# Side-chain replacements in a minibinder for a CASTOR ACT domain-containing protein

Target, a CASTOR ACT domain-containing protein from Clostridia (possibly a single domain of it): MVLEWLDGEFAVAKWTRDRKIEELGCFSFWSRTDQELSLVCPKDCLPEDAEKQEGGWAGFRVVGQMDFTLVGILAKISGSLAEKKISIFAISTFDTDYVFIKENDANAAQKALESMDFDFIKK

Starting minibinder: SKIVEQYAEGVTFTIEIDKNGNARMLEAKDKNGEPLDASVESEEVHGFLFVTRYATLPDGSPFRLTVMFRDWKKFQ

Backbone model:
Amino acid sequence: MVLEWLDGEFAVAKWTRDRKIEELGCFSFWSRTDQELSLVCPKDCLPEDAEKQEGGWAGFRVVGQMDFTLVGILAKISGSLAEKKISIFAISTFDTDYVFIKENDANAAQKALESMDFDFIKK
Amino acid sequence: SKIVEQYAEGVTFTIEIDKNGNARMLEAKDKNGEPLDASVESEEVHGFLFVTRYATLPDGSPFRLTVMFRDWKKFQ
């Protein structure tokens, strides 16, 4: 199974005030609860009005046609990294899986996943 | 339980997740705010809850979004 590092740095942004979700023209994932609104996107796409932000996130994706075991693949990745105490989150669309980790954990994550027969390519 | 509104790729899903890991669809909308036919399922694997939403876009094409949750057991 081949994984590919995404180019560039990602960030998480947060608002506690009422704020509309907007189209950013780049990868974006918004999540709203009664406590907060959060956004994951490339760092250079962050809206200027974020109340808090945390950069230093790296992303990777699964390369190729996804078969019907999508949750199985995400769970294998998530389980392997959790054993190494690596914080992650995962978002999957129809075409691919995205997994995000802190940049400081990227080398450890790559080694852990390569030991599980995943192969990384760099973009 | 917790109500979560999540947006990606022009589709907004509003779902409810309870502390047992059950998810139900409350609403799905396209980028224009128009309602979509949608469903949701969840599966716990390795202590994570994977919640998958399906919708049919206005052009008839399928849309899918899977998000991993870690702390659903704390949802009231």

All structures and binding effects described here were computed, and none was measured.

## The binder's sixth strand

The first candidate changed binder methionine 68 to leucine, which was predicted to be severely damaging. Met68 had rested against target Ile88 and formed a backbone hydrogen bond with Ala90, whereas the leucine variant could not be docked reliably. A shorter, branched side chain may have fitted this site poorly.

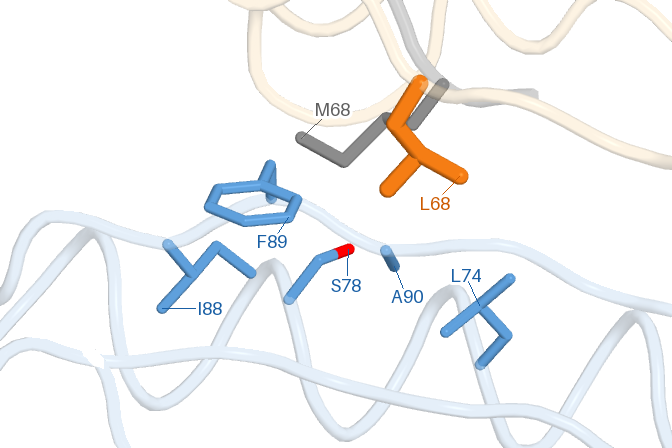
Methionine 68 to leucine near target Ile88, Phe89 and Ala90, with the old side chain gray, the new one orange and target residues blue. The close-ups each come from a single predicted structure, whose polar contacts are dashed; the text goes by what most predictions agree on, which may be fewer bonds.

Replacing leucine 65 with phenylalanine was computed to be highly unfavorable. Leu65 had touched target Phe29, but the variant yielded no trustworthy complex, suggesting that hydrophobic character alone was insufficient here. The starting design remained the running best.

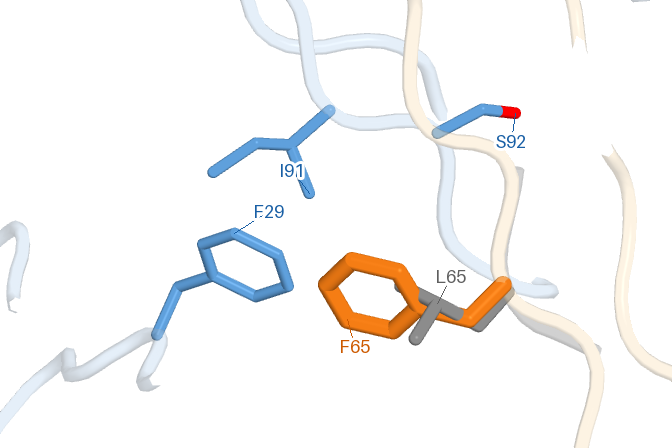
Leucine 65 to phenylalanine, with target Phe29, Ile91 and Ser92.

## The fifth, first and fourth strands

Threonine 52 to isoleucine, on the fifth strand, was predicted to be tolerated. Thr52 had only grazed Val71 in the target's helical region, and isoleucine settled against it. This added hydrophobic contact brought no evident benefit, so threonine stayed.

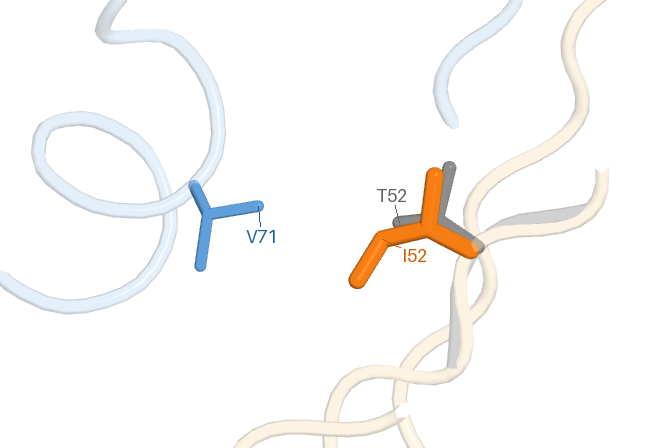
Threonine 52 to isoleucine, beside target Val71.

On the first strand, glutamine 6 to arginine was predicted to be very damaging. Gln6 had contacted target Phe29 and hydrogen-bonded to Ser31. Arg6 instead formed a salt bridge with Glu23, lay against Ile21 and Trp30, and paired with the Trp30 backbone, occupying the site that had belonged to binder Tyr7.

Binder Val4 likewise took up a backbone bond to target Arg32, while Lys2 lost Thr33 and Asp34. The strand had apparently slipped by one residue, and the new salt bridge did not compensate. Glutamine was retained.

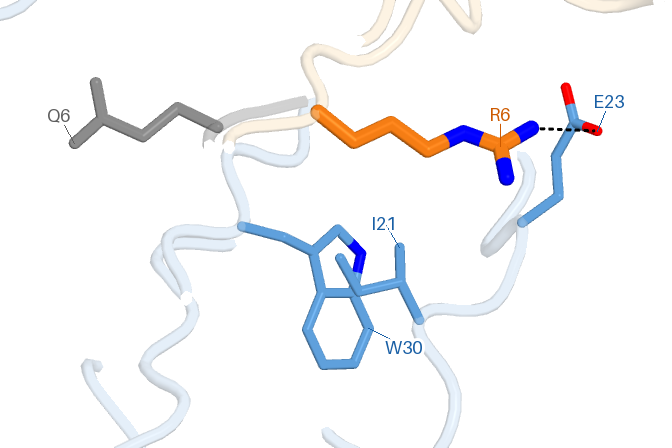
Glutamine 6 to arginine, with the old binder superimposed on the new pose and target Ile21, Glu23 and Trp30 shown.

Valine 45 to alanine, on the fourth strand, was computed to be favorable and became the running best. Alanine largely gave up valine's contact with target Ala75, but binder Glu43 now reached Val71 and His46 reached Gly79. Removing valine's branch next to the backbone may have let this region sit better against the helix.

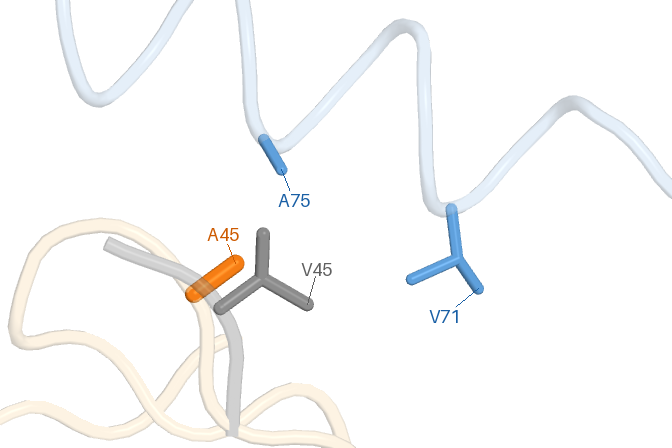
Valine 45 to alanine, facing target Val71 and Ala75.

## The sixth strand and the target's sheet

The next candidate changed leucine 65 to valine and was predicted to be heavily damaging. In place of the complex in which Leu65 met target Phe29, no dependable arrangement emerged. A smaller hydrophobic residue had thus fared no better than a larger one.

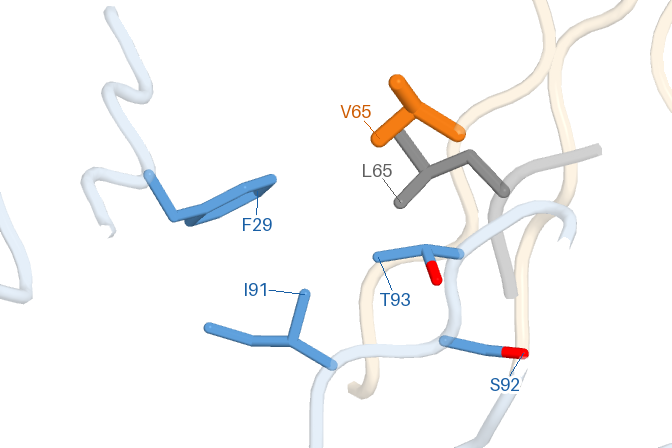
Leucine 65 to valine, among target Phe29, Ile91, Ser92 and Thr93.

Leucine 65 to tyrosine was computed to be strongly unfavorable. Again the binder's placement was too uncertain to show what became of the contact with target Phe29. Together, the replacements here suggested a need for leucine's particular size and shape, and Leu65 stayed.

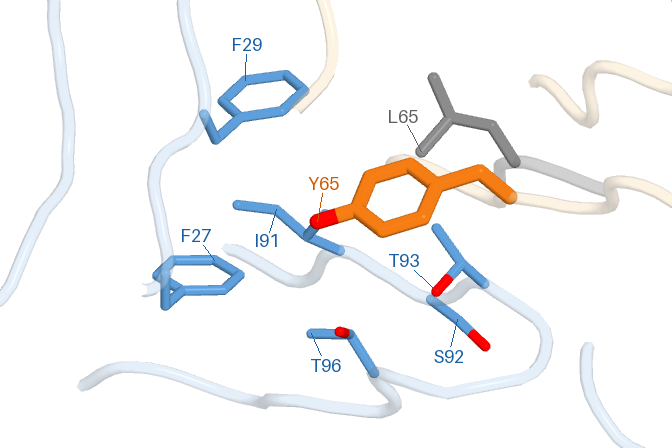
Leucine 65 to tyrosine, with the variant overlaid on the earlier pose near target Phe27, Phe29 and Ile91.

Changing valine 67 to arginine was predicted to be severely damaging. Val67 had leaned on target Phe29, and the variant found no reliable binding position. A long, charged side chain was probably hard to accommodate against this nonpolar surface, and it was not adopted.

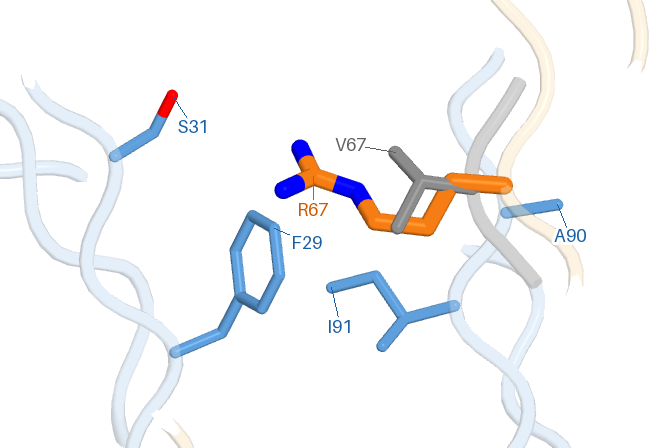
Valine 67 to arginine, with the variant overlaid on the earlier pose beside target Phe29, Ser31 and Ile91.

Methionine 68 to serine was computed to be very unfavorable. No credible complex replaced the one in which Met68 met target Ile88 and Ala90. Since serine and leucine both retained the backbone groups needed for strand pairing, methionine's long, flexible side chain seemed to matter, and it was kept.

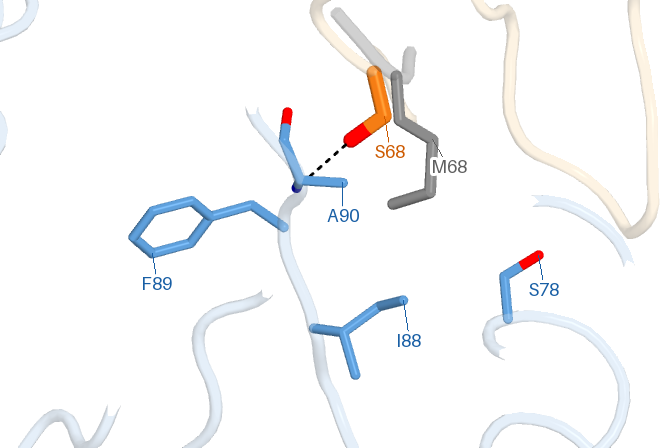
Methionine 68 to serine, near target Ser78, Ile88 and Ala90.

## The first strand and its adjoining loop

In the loop, glutamate 9 to histidine was predicted to be highly damaging and was set aside. Glu9 had hydrogen-bonded to target Thr93 and Thr96, despite lying near the similarly charged Asp95. Histidine still touched Thr93 but made neither bond, and binder Arg64 lost its contact with Phe94. These losses plausibly outweighed any relief of charge repulsion.

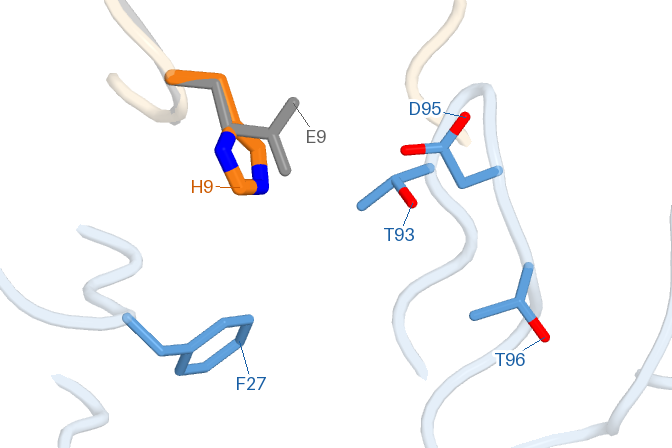
Glutamate 9 to histidine, with target Thr93, Asp95 and Thr96.

Lysine 2 to methionine was predicted to be advantageous and was carried forward. Both residues lay against target Thr33, and the starting design's salt bridge to Asp34 was already absent from the running best. An uncharged side chain may have suited the threonine's methyl group, but the unchanged contacts left the gain unexplained.

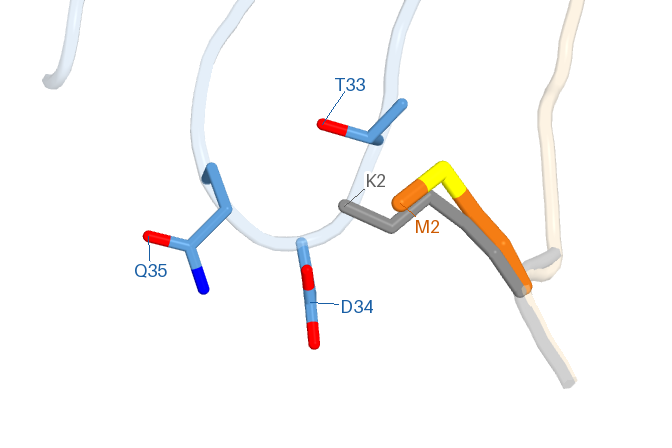
Lysine 2 to methionine, beside target Thr33, Asp34 and Gln35.

Alanine 8 to phenylalanine, at the end of the first strand, was computed to be favorable and joined the running best. Ala8 had scarcely reached the target, whereas the ring nestled among Phe27, Ser28, Phe29, Ile91 and Thr93. Binder Met68 also gained side-chain contact with Ala90. Glu9 lost its hydrogen bonds to target Thr93 and Thr96, so filling this largely hydrophobic patch apparently more than paid for them.

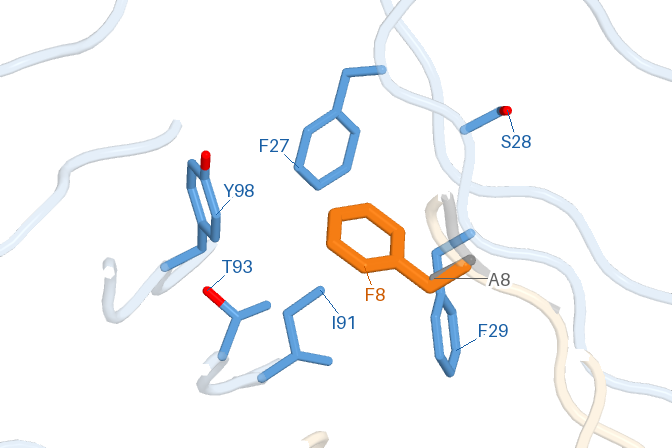
Alanine 8 to phenylalanine, among target Phe27, Ser28, Phe29, Ile91 and Thr93.

The following replacement, phenylalanine 8 to asparagine, was predicted to be severely damaging. Asparagine hydrogen-bonded to the backbone of target Ser28 but surrendered the ring's broad packing. A polar amide seemed a poor match for the patch, and Phe8 stayed.

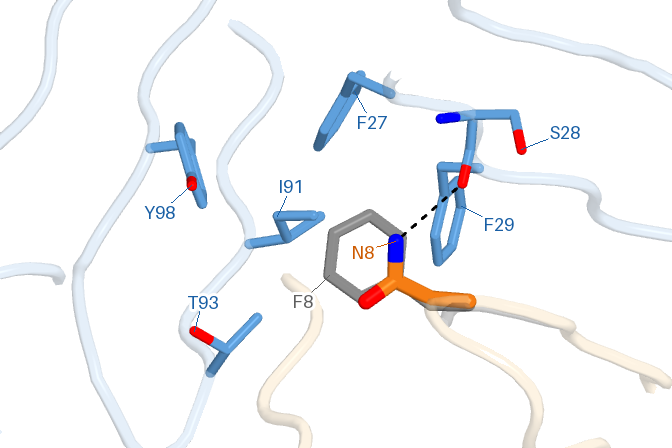
Phenylalanine 8 to asparagine, with target Phe27, Ser28 and Phe29.

## The sixth and fourth strands

Arginine 64 to glutamate was predicted to be tolerated. Arg64 had lain against target Leu70 and Phe94. Glutamate lost Leu70, kept Phe94 and added a backbone hydrogen bond to it. Positive charge therefore appeared unnecessary here, though the running best kept arginine.

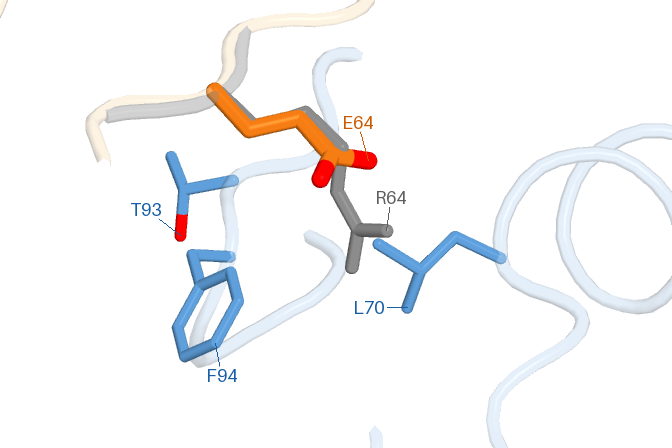
Arginine 64 to glutamate, near target Leu70, Thr93 and Phe94.

For valine 67 to serine, the computed effect was about neutral, and valine remained. Serine preserved the contact with target Phe29 but not Ile91. Binder Leu65 regained contact with Phe29, while Met68 lost its backbone bond to Ala90. Set beside the earlier arginine, this suggested that compactness mattered more than hydrophobicity.

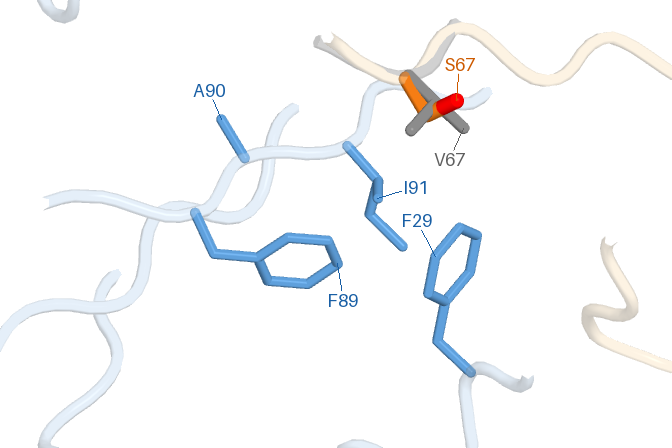
Valine 67 to serine, with target Phe29, Ala90 and Ile91.

Alanine 45 to arginine was predicted to be tolerated and was not carried forward. Arginine restored the contact with target Ala75 that alanine hardly made. Small size alone thus could not explain alanine's advantage over valine. Both alanine and arginine lack valine's branch beside the backbone, which may have been the relevant feature.

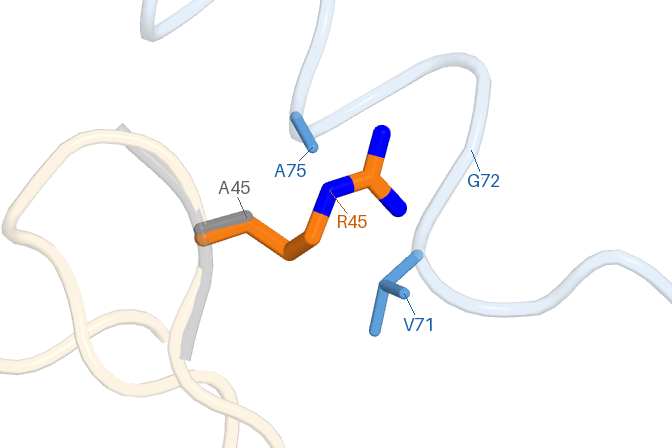
Alanine 45 to arginine, facing target Val71, Gly72 and Ala75.

## The end of the first strand

Phenylalanine 8 to leucine was computed to be roughly neutral. Leucine held on to target Phe27 and Phe29 but lost Ser28, Ile91 and Thr93. Elsewhere, binder Glu41 and Thr52 met target Leu70 as Arg64 left it. An aromatic ring appeared dispensable, although Phe8 was retained.

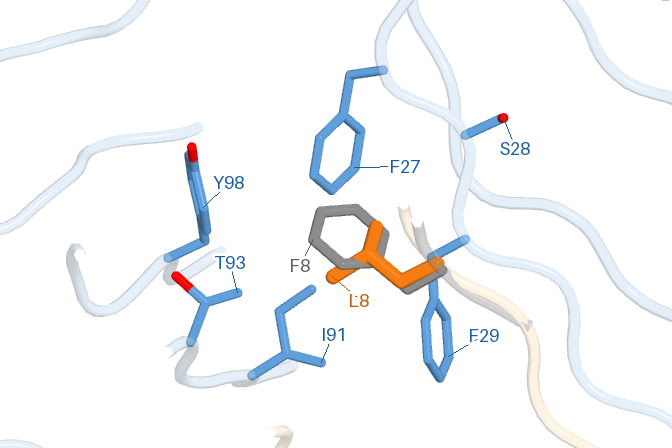
Phenylalanine 8 to leucine, with target Phe27, Phe29 and Ile91.

Phenylalanine 8 to isoleucine was predicted to be tolerated, leaving the running best unchanged. Isoleucine kept target Phe27, Phe29 and Thr93 but lost Ser28 and Ile91. Binder Glu9 recovered its hydrogen bond to Thr93 and Leu65 touched Phe29, while Arg64 lost Leu70. Covering the target's phenylalanines with a sizable hydrophobic group seemed to be the common requirement.

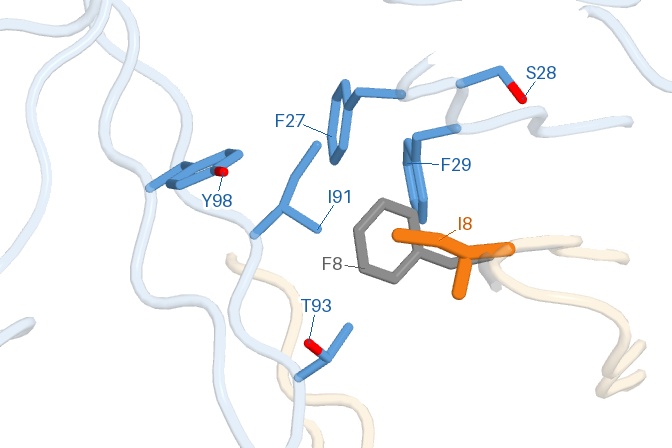
Phenylalanine 8 to isoleucine, with target Phe27, Phe29 and Thr93.

## What the predictions favor against this target

The best design overall combined valine 45 to alanine, lysine 2 to methionine and alanine 8 to phenylalanine. It was predicted to be far more favorable than the starting design, and its interface was modelled with confidence.

Final minibinder: SMIVEQYFEGVTFTIEIDKNGNARMLEAKDKNGEPLDASVESEEAHGFLFVTRYATLPDGSPFRLTVMFRDWKKFQ

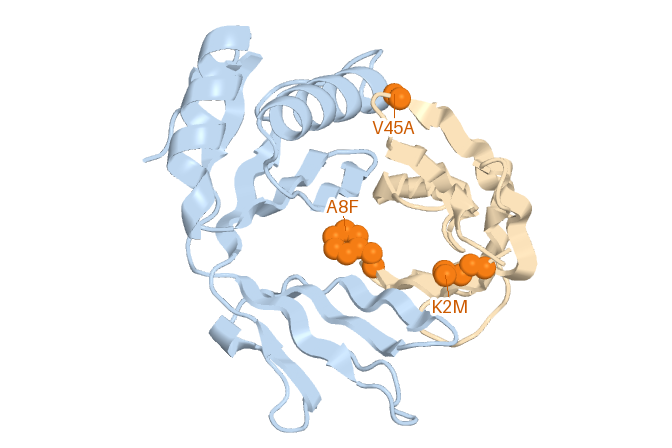
The final complex, with the target pale blue, the binder pale orange and side chains that differ from the start as orange spheres.

The predictions favored a binder that paired backbones with two target strands: binder Glu5 and Tyr7 with target Arg32 and Trp30, and binder Thr66 and Met68 with target Ser92 and Ala90. Polar side chains accompanied the first pairing, with Glu5 engaging target Arg32, Gln6 engaging Ser31 and Tyr7 engaging Glu23. Binder Phe48 and Phe50, never varied, covered the target's helical surface from Val71 to Ala82.

The preferred side chains were a sizable hydrophobic residue at binder position 8, against target Phe27 and Phe29, methionine at 2 and 68, glutamine at 6, leucine at 65 and a compact residue at 67. Position 45 suited alanine or arginine, while 52 and 64 each accepted a change of chemistry.

The computed outcomes argued against asparagine at 8, arginine at 6 or 67, valine at 45, and histidine at 9, at least while Glu9 held its hydrogen bonds. They also warned against treating hydrophobic residues as interchangeable at 65 and 68, where even conservative replacements left no reliable predicted complex.